Student: A phenylalanine sits on a helix, right beside a glutamate, at a site on the DnaA N-terminal domain-containing protein from Metabacillus. What does a nanobody need in order to fit there?

Here is the target: MFRGGNLVHNTLQDDIFEAIKSEISPKAFKTWFSGANIALNEEKLIIVTAENEFASDWIKQHYSSLIKTTAEKILYKEVEVKIISKNDEEVSNTISSLL

Here is the starting nanobody, numbered sequentially like the target: QVQLVESGGGVVQPGRSLRLSCAASGSGIYVYVMGWYRQAPGKQRELVASIRRKGTSANYADSVKGRFTISRDNSKNTMYLQMNSLKPEDTAVYYCYAKLYILLSPDSAIEAEYWGQGTQVTVSS

Computed backbone of the complex, before any changes:
């Protein structure tokens, strides 16, 4: 990954968000994914952190399969997807395990 | 439209129990915080207990800890307040409070707060 140069590689997050944007309107993306981030833990676990609990539940119900499929295509391996919110009790435990 | 409907208030003797309930109704709602506030004559409204949709945490005012228990049934958007060992000092109007999201379309949601009309609890001999 290059910084400050003219060439910027897409992150896993960028690729997954572009796949989602091709499926839904810009307004829907802003509603559900604003403030969200996507991280890879230990080469196998995709952690999606949504802005709030409502968004996390919505993403879990409607986009889990798309996120999983997109990540598996990029990584060439099976992954697990976990969707949490910034105010979830699991956020503290998950963040601690990533540090 | 979103409505909060309280029930379960009444007049009881000291030491007895009451169970309050509050049901949130409305199309496309996601209730993420519910709580009970109370207002006694001549006093300001105070938080009694609150509970989030997810997690195990409930919050209680010090004056009710160990006597009151809040719970919720997310499938019915309903919360309950079990009030044990009631004291005359618990006499008040109890108000349901909710913070929620309203899904207007698959593309749009808004956040809102609502209050119930209140239910009277009177603890007297």

Tutor: Every structure and binding effect we discuss comes from computation, not experiment. That phenylalanine is target F54. The binder meets it with Y30 from CDR1 and with Y101, L103 and A109 from CDR3. Each step is compared with the baseline, the best design so far.

Student: What does Y30N/Y101P do?

Tutor: The modelled interaction gets weaker. Both tyrosines lie against target F54, and Y30 hydrogen-bonds to target D57. With both rings gone, the nanobody has no reliable placement, though neither mutation can be blamed alone.

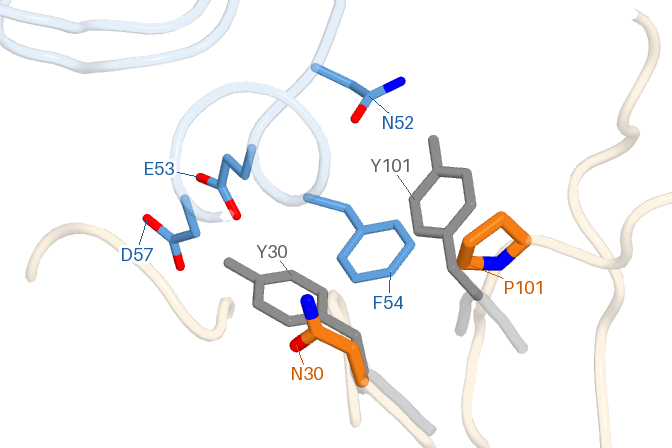
Y30N/Y101P is overlaid on the baseline pose, with old side chains gray, new ones orange, and target N52, E53, F54 and D57 blue. Dashes in these pictures mark polar contacts in a single prediction; the text follows the consensus of the predictions, so the two can differ.

Student: And L103D/D107P, in CDR3?

Tutor: It scores below the baseline. L103 nestles against target W32, F54 and W58, while D107 hydrogen-bonds to target S25 and, through the backbone, T31. The new pose is uncertain, but charge probably suits those aromatics poorly, and proline may distort the loop.

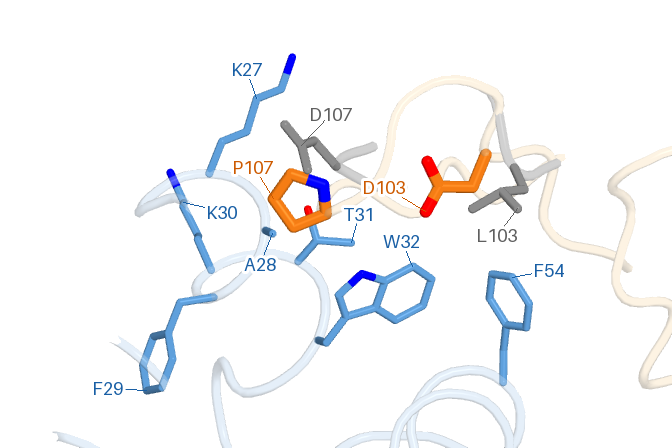
L103D/D107P is overlaid on the baseline pose near target K27, T31, W32 and F54.

Student: How about Y30P/S108G?

Tutor: This step is predicted to diminish binding. Binder S108 only grazes target K27 and T31, so losing Y30's ring and hydroxyl seems the likelier cost, but no dependable pose supports that inference.

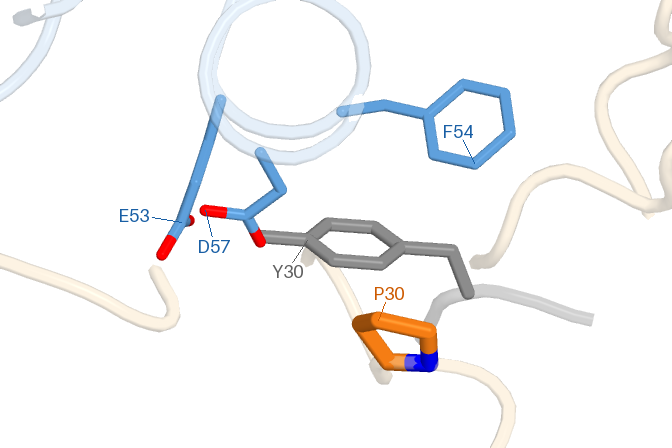
Y30P appears beside target E53, F54 and D57.

Student: What happens with Y101F?

Tutor: Predicted binding is about unchanged. Phenylalanine rests against target N52 and F54 just as tyrosine does, suggesting that the hydroxyl is dispensable. The baseline keeps Y101.

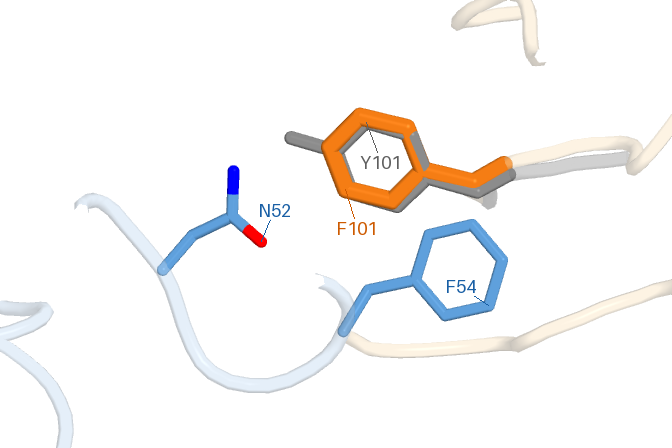
Y101F is shown near target N52 and F54, with the old binder overlaid on the new pose.

Student: And T56I/Y101E?

Tutor: That pair is computed to be unfavorable. T56, in CDR2, hardly reaches target E89, whereas Y101 covers target F54, a job glutamate seems ill suited to. The variant cannot be placed confidently.

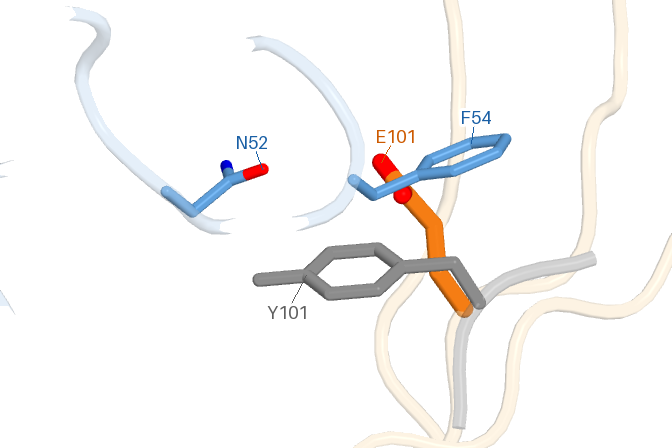
Y101E is overlaid on the baseline pose beside target N52 and F54.

Student: What about R53P/G55S, in CDR2?

Tutor: It is expected to reduce affinity. Binder R53 and G55 merely brush target E53 and E89, respectively, so contacts don't explain it, and the new pose is unresolved. Both mutations restrict the backbone, which might reshape the loop.

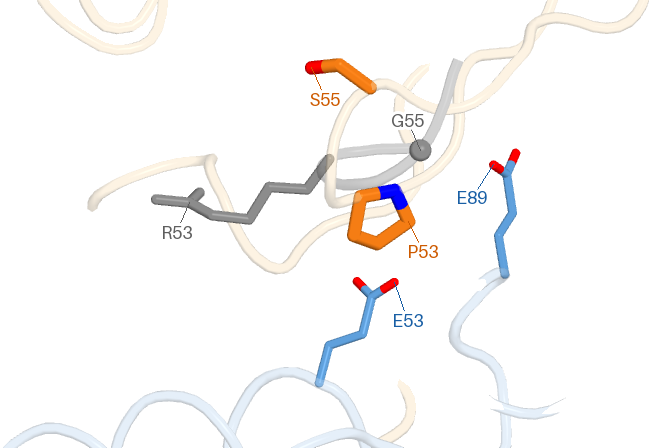
R53P/G55S is overlaid on the baseline pose near target E53 and E89.

Student: What comes of D107E/S108E, in CDR3?

Tutor: The modelled interaction gets stronger, making this the baseline. E107 keeps aspartate's hydrogen bonds and its packing against target K27 and A28. E108 now lies along K27 and forms a salt bridge with it. That charge pairing plausibly explains the gain, although the mutations arrive together.

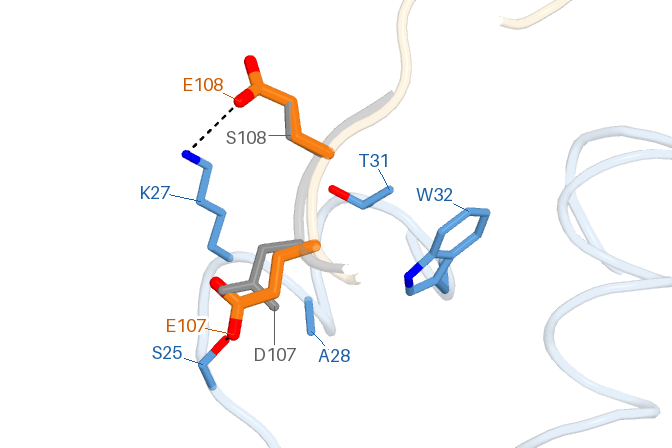
D107E/S108E appears with target S25, K27, A28, T31 and W32.

Student: And R52S, in CDR2?

Tutor: It scores far below the new baseline. There, binder R52 forms a salt bridge with target E53. Serine lacks both the reach and the charge, which may be why no convincing pose emerges.

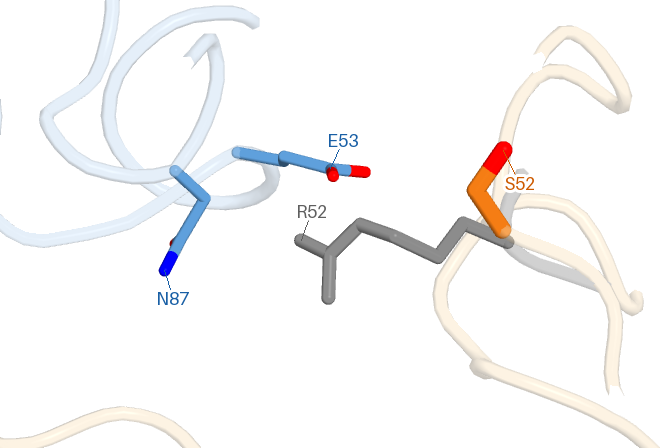
R52S is overlaid on the baseline pose near target E53 and N87.

Student: How does Y30G/R52L fare?

Tutor: It is predicted to diminish binding sharply. Glycine has nothing to replace Y30's contacts with target E53, F54 and D57, and leucine cannot form the salt bridge. The placement is unreliable, and either loss could matter.

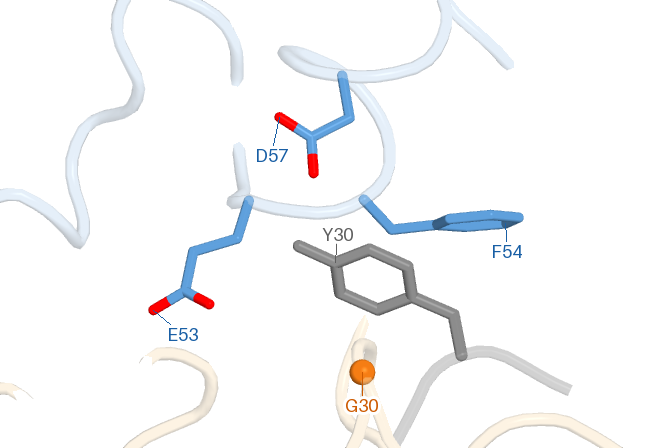
Y30G is overlaid on the baseline pose beside target E53, F54 and D57.

Student: What about R53K/Y101F?

Tutor: This pair is expected to enhance affinity, and both mutations carry forward. Binder K53 skims target E53, as arginine does. F101 still lies against target N52 and F54, but gives up a hydrogen bond to N52 that Y101 makes in the outgoing baseline. The contacts don't explain the gain, and since Y101F alone is neutral in the starting design, neither mutation earns sole credit.

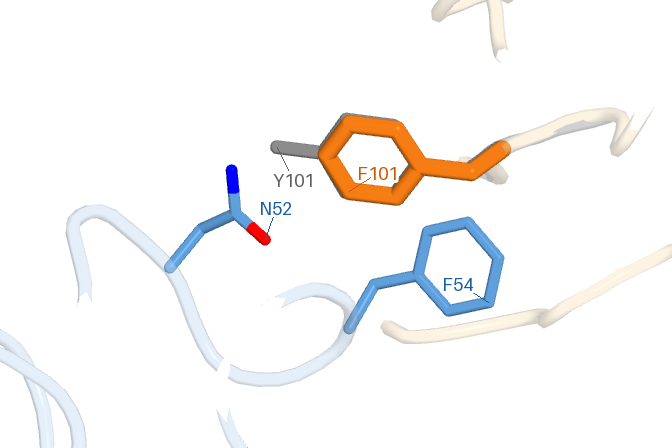
Y101F appears beside target N52 and F54.

Student: What does A109Y do in CDR3?

Tutor: It is predicted to boost binding, and joins the baseline. Alanine touches only target F54, whereas tyrosine also reaches T31 and W32 and hydrogen-bonds to N52. Its ring apparently fills unused space. Elsewhere, binder Y30 gains a hydrogen bond to target E53, and binder P106 settles against target W58.

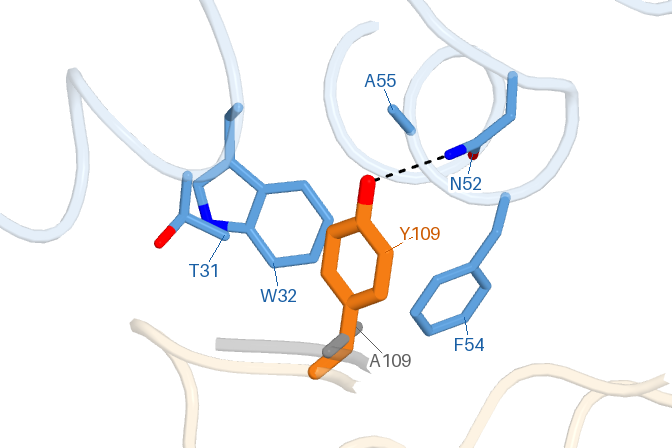
A109Y is shown near target T31, W32, N52 and F54, with the old binder overlaid on the new pose.

Student: And Y32D/R52A, in CDR1 and CDR2?

Tutor: It scores about level with the baseline, which stays. Binder Y32 leans on target E53, while aspartate puts a like charge there, and Y30's hydrogen bond to E53 disappears. The contacts don't explain why that is tolerated. R52, however, has no lasting target contact in this baseline, which may be why it can now be spared.

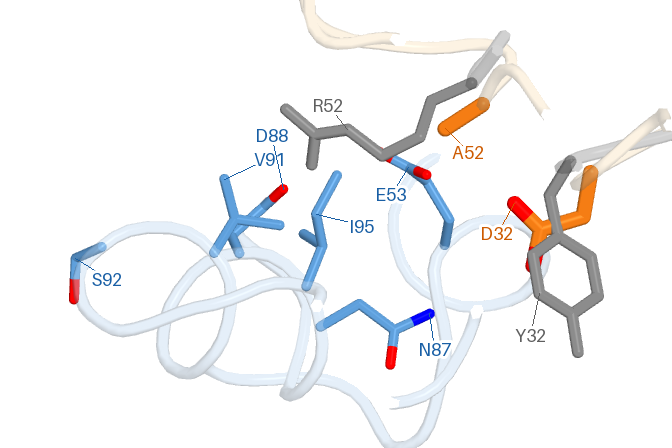
Y32D/R52A appears with target E53, N87, D88, V91, S92 and I95.

Student: How about R52K?

Tutor: The modelled interaction holds about steady, and the baseline keeps arginine. Neither side chain engages the target consistently, which fits a position that now contributes little.

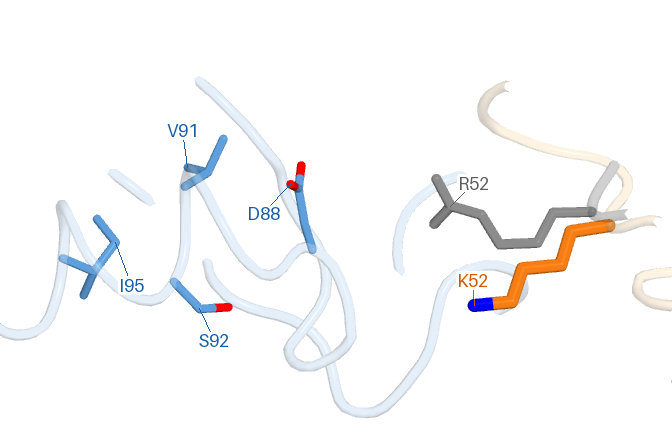
R52K appears with target D88, V91, S92 and I95.

Student: What happens with F101V?

Tutor: It is computed to be strongly unfavorable. Valine still touches target F54 but no longer reaches N52. Being hydrophobic is apparently not enough here, and the ring's breadth seems to matter.

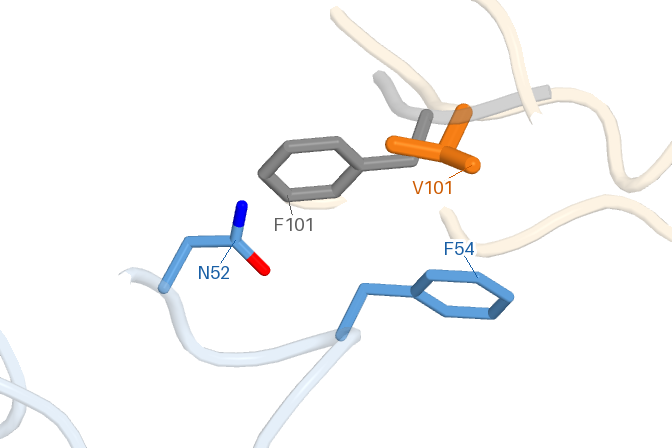
F101V appears beside target N52 and F54.

Student: And F101Y/Y109M?

Tutor: The modelled interaction gets much weaker. Binder position 101 keeps its packing partners. M109 retains target W32 and F54 but loses T31 and the hydrogen bond to N52. Binder Y30's bond to target E53 and P106's contact with target W58 vanish too. That points toward Y109M, though this step doesn't isolate it.

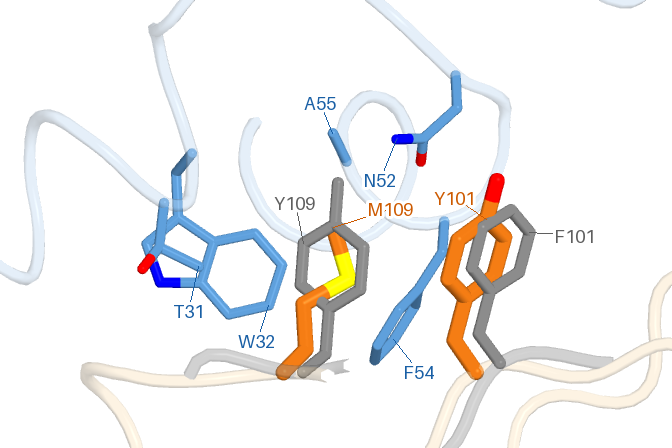
F101Y/Y109M appears with target T31, W32, N52 and F54.

Student: What about E107D/Y109A?

Tutor: It is expected to reduce affinity greatly. D107 makes the same contacts as glutamate, but A109 reaches only target F54. Binder Y30's hydrogen bond and Y32's packing with target E53 are lost, as is P106's contact with target W58. Given the effect of A109Y alone, the missing tyrosine is probably the main cause.

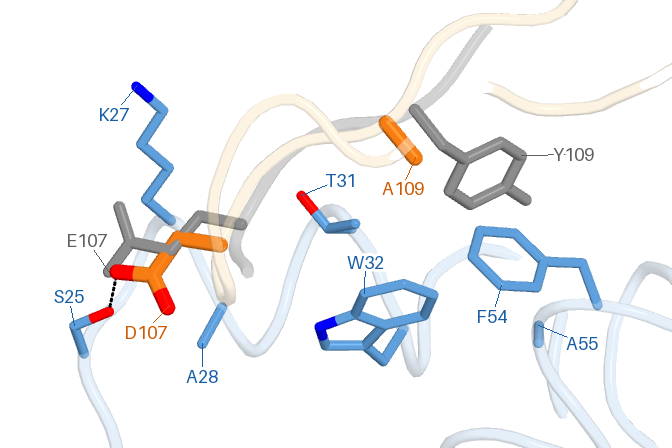
E107D/Y109A appears with target S25, K27, A28, T31, W32 and F54.

Student: Which design comes out best?

Tutor: The one carrying R53K/Y101F/D107E/S108E/A109Y. It scores far above the start, with a moderately confident predicted interface.

Its sequence is: QVQLVESGGGVVQPGRSLRLSCAASGSGIYVYVMGWYRQAPGKQRELVASIRKKGTSANYADSVKGRFTISRDNSKNTMYLQMNSLKPEDTAVYYCYAKLFILLSPEEYIEAEYWGQGTQVTVSS

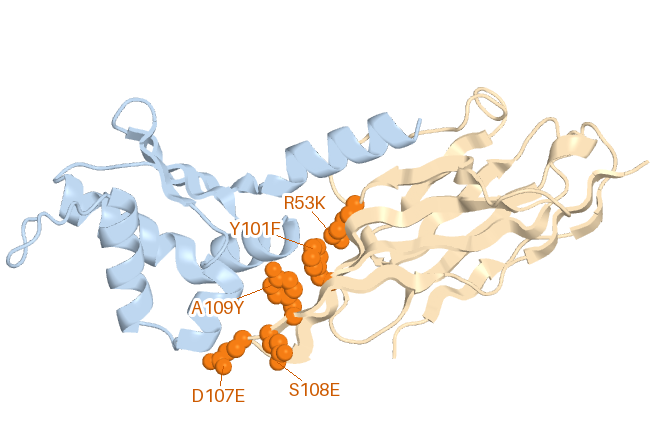
The final complex shows the target pale blue, the binder pale orange, and side chains that differ from the start as orange spheres.

Student: So what does this target want from a binder?

Tutor: The predictions favor surrounding target F54 with rings: binder Y30, F101 and Y109, with the two tyrosines also hydrogen-bonding to its polar neighbors. Binder L103 and P106 supply nonpolar surface near the target's tryptophans. Around that core, the favored design pairs opposite charges, binder E108 with target K27 and binder K54 with target D57, while an acidic side chain at binder 107 hydrogen-bonds to target S25.

The predictions disfavor variants that remove those rings, put acid at binder 101 or 103, or introduce proline into the loops, although most of that evidence comes from paired mutations. Binder R52 appears to matter only while it bridges to target E53, so check a residue's current contacts before replacing it.